A nanobody against a RadC-like JAB domain protein

The starting design is a nanobody (VHH) that cannot be placed with confidence on its target, a RadC-like JAB domain-containing protein from Bacteroidota. All structures and binding effects here are predicted by a model, so experiments might show something different.

Target sequence: MEKQNMLQCAEIQLTYRPVIKAQHRPKIETGRQAYELLLSSWDEGNIELIEQFKPMLLNRSNKVLGIYTVSTGRMAGCFVDVKLVFASALLSCAHHVILAHNHPSGNLRPSELDLSMTRRIKEAGRVLDIQVLDHIIVTPDGYYSFADEGIL

Starting nanobody: EVQLVESGGGVVQPGGSLRLSCAASGFTLSDYAMHWVRQAPGKGPEWVSSITRSGWVKLYADSVKGRFTISRDNSKNTLYLQMNSLRPEDTALYYCARTPPGGILAFPLGRKYDYSSQGTLVTVSS

Co-folded model of the target and the binder:
């Protein structure tokens, strides 16, 4: 029996439940493959309306473990909670992460805030031995890959 | 055949300016991210600046930010580095390099450049 909560304190539980065997997990080898998977899982009703930031979590063989939504709604400048990115990565046992967010306007140009946020997340990943492989800006009509563009 | 040929190096006094050029042949410059790298005597390579494939983003090492400007002229297939307010510590062999478009797997071993030029010497001294 779990311990009675004598005061109003949170009980933290860590759970990872793999749904399927690796043979059904997509393997990502290019920014286009990452974009196609992100787009196929993105809510069509939101992609042109609301900014969302979604780390794609990958194992060492670059098979996708999951996609997690860290923020929804307007990203307040450079605010993406780096802790949530890495909490999701650690809980899924990811070794690699592909960062992604959409631009509702359809503009693929990265902002200065997108650049600084990516640098912050890469630095944290370096400390945690979780490699950031790319950052994909997603629109319905195309994508911008930091890795393809040579700025990752 | 891919070639990168740089020019514009030389001797300049502190506070002076130089513009380096890197002419590309065998490929279209705007299909690749392009970089400037320098190597001071007795030191390892130091990344200086990059321009993305699209040209939308230009990046600089902290040591040169505000003094150096990367640019390119797609009609001449040429990369440039404008270096202003030069200091003695900027003395180095400067070369240009390219990064292939390849997404996630382009850097499986940490390698970022597939081709680089031979280098042009920049000496900043009085």
């Amino acid at each position: 029996m779990e311990k009675q909560n004598m005061l109003q304190c949170a009980e933290i539980q860590l759970t990872y439940r793999p749904v399927i065997k690796a043979q059904h997990r997509p393997k990502i080898e290019t920014g286009r493959q990452a974009y196609e998977l992100l787009l196929s899982s993105w809510d069509e009703g939101n992609i042109e309306l609301i900014e969302q930031f979604k780390p794609m979590l990958l194992n060492r063989s670059n098979k996708v473990l999951g996609i997690y939504t860290v923020s929804t709604g307007r990203m307040a400048g450079c605010f993406v909670d780096v802790k949530l990115v890495f909490a999701s990565a650690l809980l899924s046992c990811a070794h690699h992460v592909i960062l992604a967010h959409n631009h509702p306007s359809g503009n693929l140009r990265p902002s200065e805030l997108d650049l600084s946020m990516t640098r912050r997340i890469k630095e944290a990943g370096r400390v945690l031995d979780i490699q950031v492989l790319d950052h994909i800006i997603v629109t319905p009509d195309g994508y911008y890959s930091f890795a393809d563009e040579g700025i990752l | 055949e891919v070639q990168l040929v740089e020019s514009g190096g030389g001797v300049v006094q502190p506070g002076g300016s130089l513009r380096l050029s890197c002419a590309a042949s065998g490929f279209t410059l705007s299909d690749y991210a392009m970089h400037w790298v320098r190597q001071a005597p007795g030191k390892g390579p130091e990344w200086v600046s990059s321009i993305t494939r699209s040209g939308w983003v230009k990046l600089y090492a902290d040591s040169v930010k505000g003094r150096f400007t990367i640019s390119r002229d797609n009609s001449k297939n040429t990369l440039y580095l404008q270096m202003n307010s030069l200091r003695p510590e900027d003395t180095a062999l400067y070369y240009c390099a390219r990064t292939p478009p390849g997404g996630i797997l382009a850097f499986p071993l940490g390698r970022k450049y597939d081709y680089s030029s031979q280098g042009t010497l920049v000496t900043v001294s009085s």

Residues are numbered sequentially along each chain, not by an antibody scheme. Every swap is in the nanobody, and each mutant is built on and compared with the working design, the best variant so far.

The first mutant is F107Y+P108Q. With the starting pose uncertain, neither Phe107 nor Pro108 has contacts that can be assigned. The pair is predicted to improve binding and becomes the working design. Tyr107 hydrogen-bonds to target Lys122 and rests against Leu152, while Gln108 hydrogen-bonds to target Asn62 and His96 and lies against Leu133. Glutamine offers polar groups that proline lacks and frees the backbone, which may help, but the gain cannot be assigned to either swap alone.

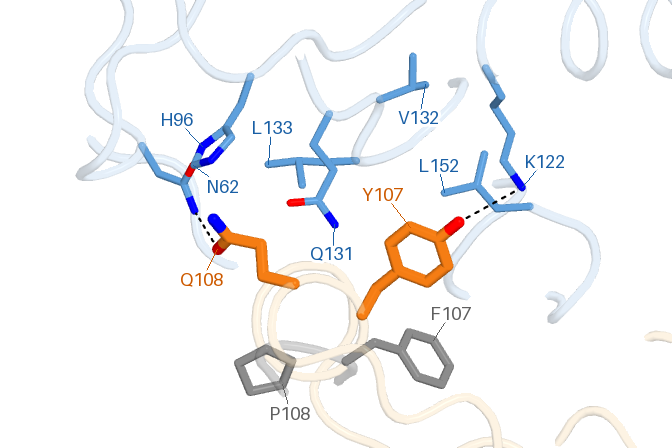
F107Y+P108Q, with old side chains in gray, new ones in orange and target residues, including Asn62, His96, Lys122, Leu133 and Leu152, in blue. Here and below, any dashes link polar atoms that lie close in one sampled model; a bond that most other predictions lack is treated as absent in the text.

Y107V exchanges the tyrosine that reaches target Lys122 and Leu152 for a small branched side chain. Predicted binding is much stronger, and the swap is carried forward. Val107 gives up the lysine hydrogen bond but nestles among target Leu133, Ala147 and Leu152, and its backbone hydrogen-bonds to target Gln131. A compact nonpolar group probably fits this hydrophobic patch better than a ring, letting the main chain draw close.

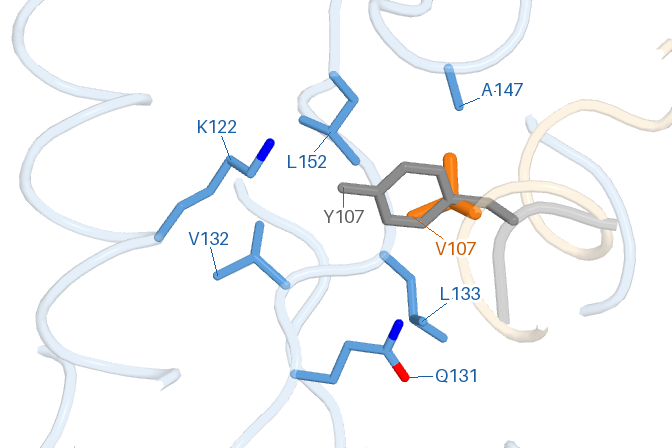
Y107V beside target Lys122, Gln131, Leu133, Ala147 and Leu152.

A33T+V107S puts hydroxyls at two positions: Ala33, which touches target Gly150, and Val107, on the hydrophobic patch. The combination is predicted to impair binding and is set aside. Thr33 hydrogen-bonds to the backbone of target Glu149. Ser107 keeps the bond to target Gln131 and adds one to the Leu133 backbone, but the valine's packing disappears. Binder Thr52 and Arg53 also lose contacts around target Asp148 and Glu149. The new hydrogen bonds apparently fail to repay these losses, though each swap's share is unknown.

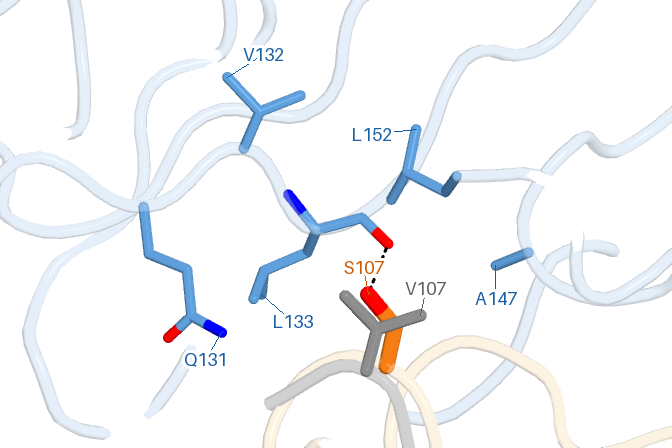
V107S with target Gln131, Leu133, Ala147 and Leu152.

T99D places a negative charge where threonine only grazes target Gly150. Predicted binding is essentially unchanged, and the working design keeps Thr99. Aspartate makes the same glancing contact, which suggests that this position contributes little in this design.

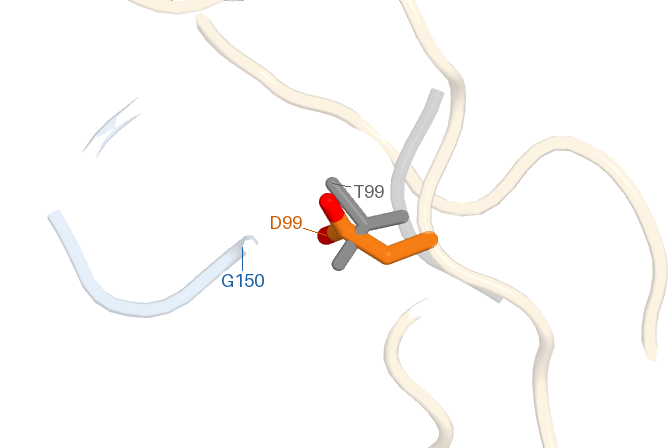
T99D next to target Gly150.

In I104R, a long cationic side chain replaces an isoleucine lying against target Thr30, Leu133 and Asp134. The swap is predicted to diminish binding sharply, so Ile104 stays. The mutant has no reliable pose from which to read contacts. Although target Asp134 might seem a natural partner for arginine, the site probably needs compact nonpolar packing and cannot easily bury a large charged group.

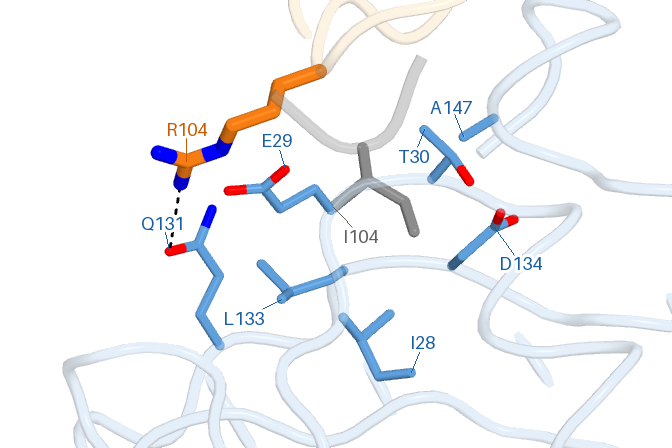
I104R among target residues including Glu29, Thr30, Leu133 and Asp134.

R53H alters an arginine that leans on target Asp148 and Glu149 and holds the latter through both a salt bridge and a hydrogen bond between backbones. Predicted binding is weaker, and the arginine is retained. His53 still touches and hydrogen-bonds to Glu149, but the salt bridge and backbone pairing are gone, as is the backbone bond from binder Ser54 to that glutamate. Histidine, shorter and mostly neutral, is likely a poorer match for this acidic stretch of helix.

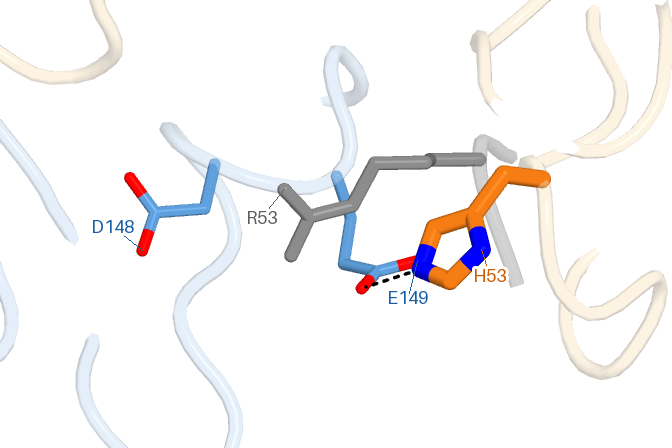
R53H facing target Asp148 and Glu149.

A33G removes the methyl group from the alanine that meets target Gly150. This is predicted to boost binding, and Gly33 joins the working design. The glycine itself only skims target Glu149 and Gly150, but packing appears elsewhere: binder Thr99 on target Gly150, binder Leu105 on target Glu29, and binder Gln108 on target His96. Losing the methyl may let the surrounding loops settle closer to the target.

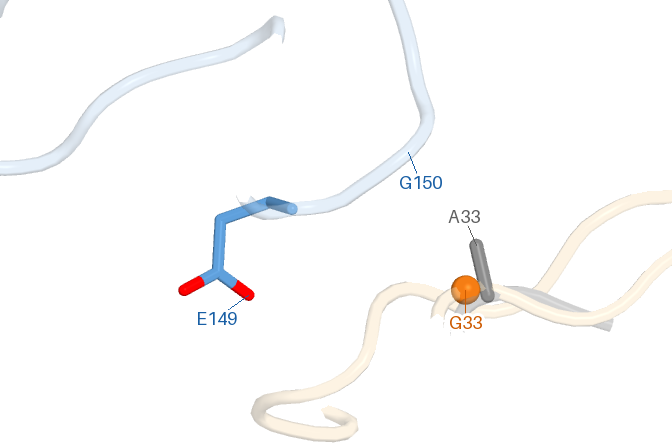
A33G near target Glu149 and Gly150.

G103S adds a small polar side chain to a glycine that lightly brushes target Ala147 and Asp148. The swap is predicted to impair binding and is not kept. Ser103 rests on Ala147 and hydrogen-bonds to its backbone, yet binder Leu105 comes away from target Glu29. The loop may depend on glycine's small size or backbone freedom, so that a local gain costs it some of its overall fit.

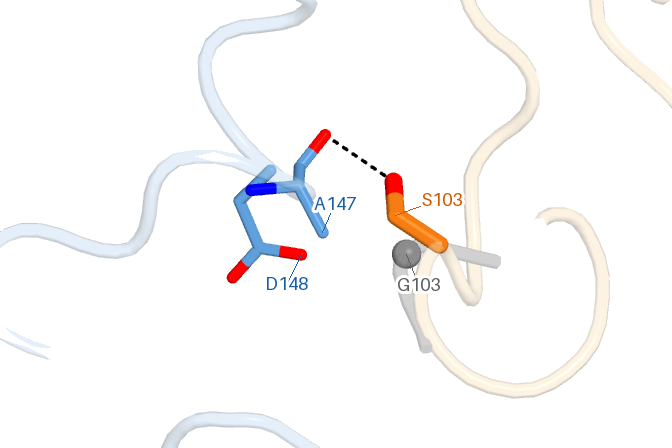
G103S with target Ala147 and Asp148.

T52H+I104Y introduces two aromatic rings, replacing Thr52, which touches target Glu149 and Ile151, and Ile104, which touches target Thr30, Leu133 and Asp134. Predicted binding is far weaker, leaving the working design as it is. The complex can no longer be modelled with confidence. Crowding at position 104 would agree with the arginine result, but His52 could also be responsible.

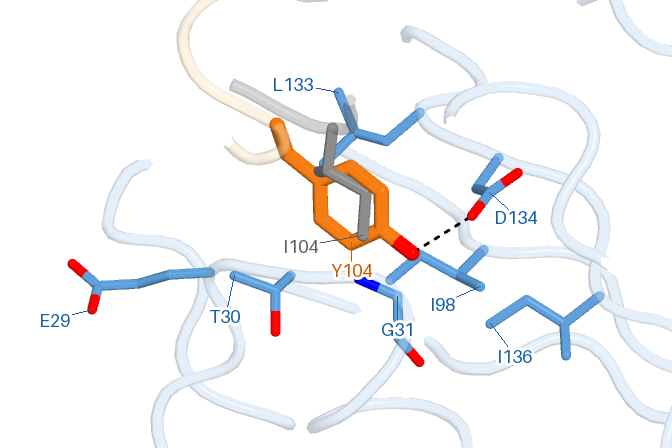
I104Y among target residues including Thr30, Ile98, Leu133 and Asp134.

G103D puts a carboxylate on the glycine at the edge of target Ala147 and Asp148. It is predicted to diminish binding, and Gly103 remains. Asp103 makes only faint contact with target Glu29. Binder His35, Pro101 and Gly102 pick up contacts, but binder Ile104, Leu105 and Val107 lose their packing on target Asp134, Glu29 and Leu152, respectively. As with serine, a side chain here seems to displace the loop, and nearby target acids may add repulsion.

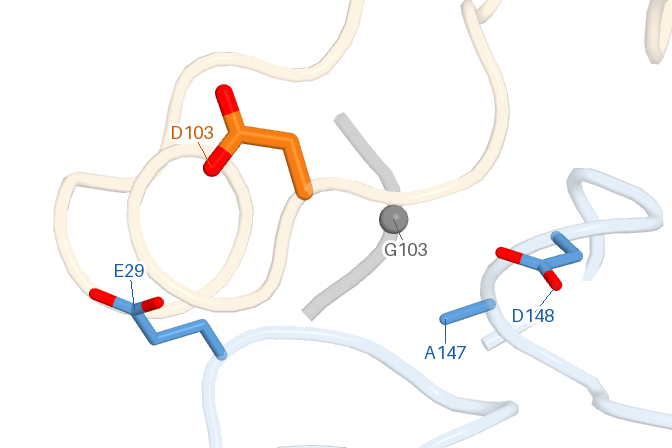
G103D with target Glu29, Ala147 and Asp148.

V107T turns one methyl into a hydroxyl on the valine, which now sits against target Leu133 and Leu152 and bonds through its backbone to Gln131. Predicted binding is weaker, so valine is kept. Thr107 preserves all of these contacts, and they therefore do not explain the difference. A plausible cost is stripping water from a hydroxyl to set it against leucines.

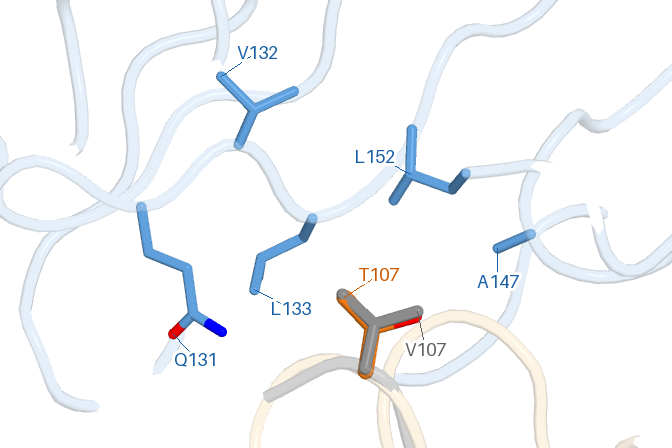
V107T beside target Gln131, Leu133 and Leu152.

W56I+V107Y shrinks Trp56, which spreads over target Leu108, Arg109 and Tyr144, and enlarges the valine on target Leu133 and Leu152. Together the swaps are predicted to impair binding severely, and neither is adopted. No dependable pose emerges. Tyrosine has already fared much worse than valine at position 107, so the result does not establish how much the tryptophan's broad surface matters.

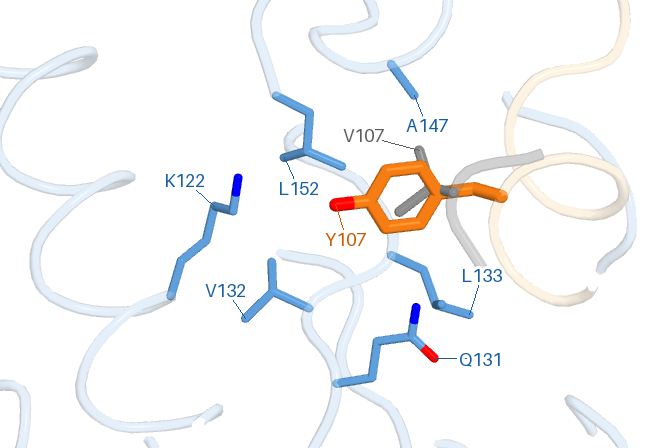
The V107Y swap of the double mutant, with target Lys122, Gln131, Leu133 and Leu152.

R53N+Q108I changes the arginine paired with target Glu149 and the glutamine that hydrogen-bonds to target Asn62 while touching His96 and Leu133. Predicted binding is much weaker, and the working design stands. Asn53 bonds to the backbone of target Asp148 and still touches Glu149, but forms no salt bridge. Ile108 retains only target Leu133, and binder Leu105 leaves target Glu29. Losing polar anchors in two places probably accounts for the drop, though their effects cannot be separated.

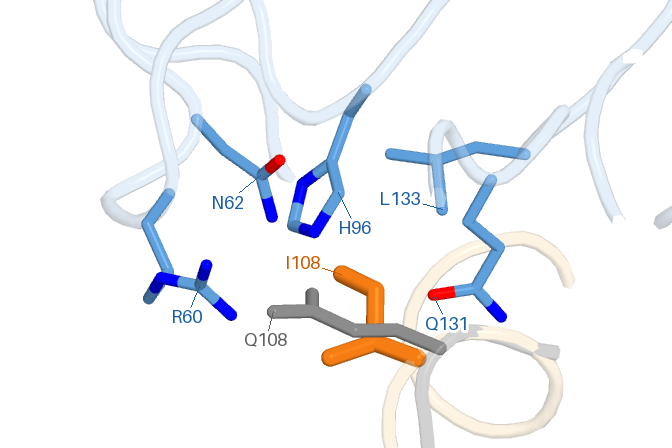
Q108I with target Arg60, Asn62, His96, Gln131 and Leu133.

V107Y alone replaces the valine held by target Gln131, Leu133 and Leu152, this time with binder Trp56 intact. The swap is predicted to diminish binding greatly and is dropped. Tyr107 touches both leucines and reaches target Lys122, but forfeits the backbone bond to Gln131. Farther away, binder Arg53 and Ser54 lose hydrogen bonds to target Glu149, and binder Gln108 parts from target His96. The ring appears to shift the wider interface, and it could by itself explain much of the loss in W56I+V107Y.

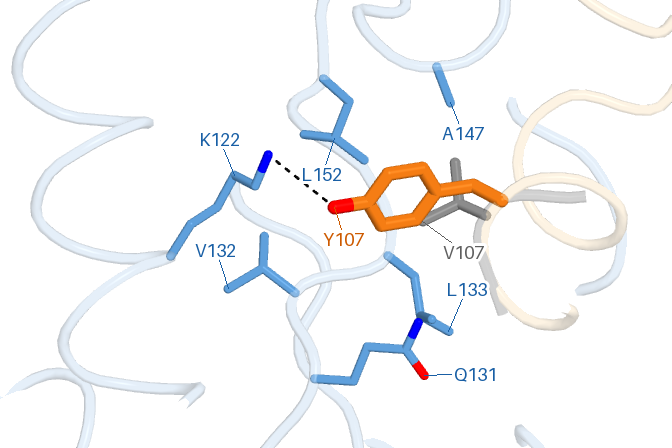
V107Y as a single swap, with target Lys122, Gln131, Leu133 and Leu152.

T52A trims the threonine that lies against target Glu149 and Ile151. Predicted binding stays about the same, and Thr52 is retained. Ala52 keeps the contact with Glu149 and loses the one with Ile151. That loss may matter little because binder Val57 and Leu59 also cover this isoleucine in the working design.

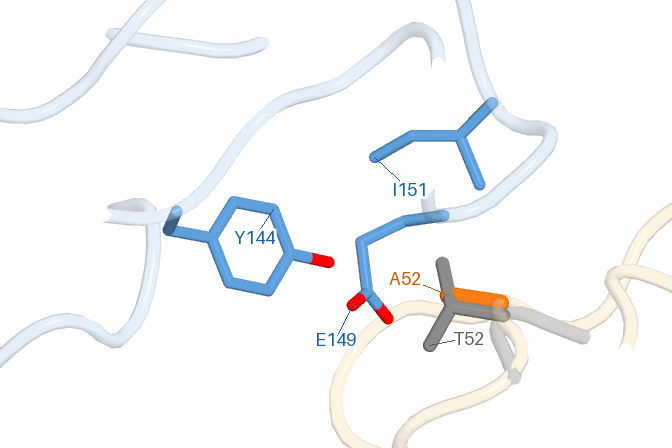
T52A near target Tyr144, Glu149 and Ile151.

The best design of the series carries A33G+F107V+P108Q relative to the start. Its predicted binding is far stronger than the starting nanobody's, and its interface is modelled with confidence.

Final nanobody: EVQLVESGGGVVQPGGSLRLSCAASGFTLSDYGMHWVRQAPGKGPEWVSSITRSGWVKLYADSVKGRFTISRDNSKNTLYLQMNSLRPEDTALYYCARTPPGGILAVQLGRKYDYSSQGTLVTVSS

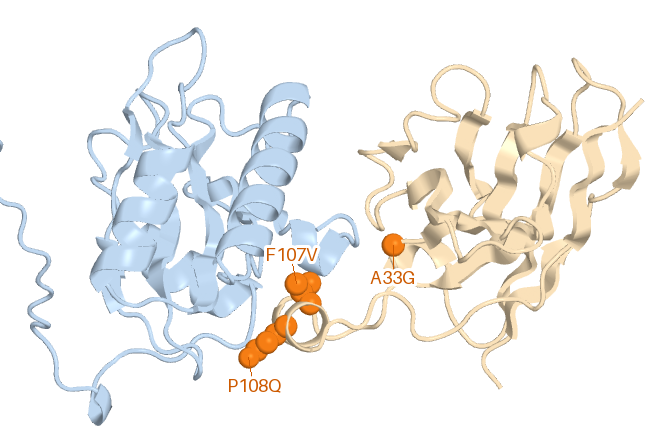
The whole final complex, with the target in pale blue, the nanobody in pale orange and the side chains that differ from the start as orange spheres.

Against this target, the predictions favor compact nonpolar side chains around target Leu133, flanked by polar anchors. Binder position 107 does best with valine, which meets target Leu133 and Leu152 while its backbone bonds to Gln131. Binder Ile104 covers the neighboring surface, and binder Gln108 reaches target Asn62 and His96, although its contribution is never tested alone. At the acidic helix, the predictions favor binder Arg53 for its salt bridge to target Glu149, supported by hydrogen bonds from binder Ser54. Binder Trp56, Val57 and Leu59 add packing whose individual value remains untested.

Glycine is favored at binder positions 33 and 103, apparently because it leaves the loops room to settle, while position 52 tolerates alanine and position 99, tested before A33G, tolerates aspartate. The predictions argue against a ring or a hydroxyl at 107, a long charged or bulky residue at 104, an added side chain at 103 and loss of the positive charge at 53. They also give little reward for a new hydrogen bond that comes at the expense of the surrounding fit.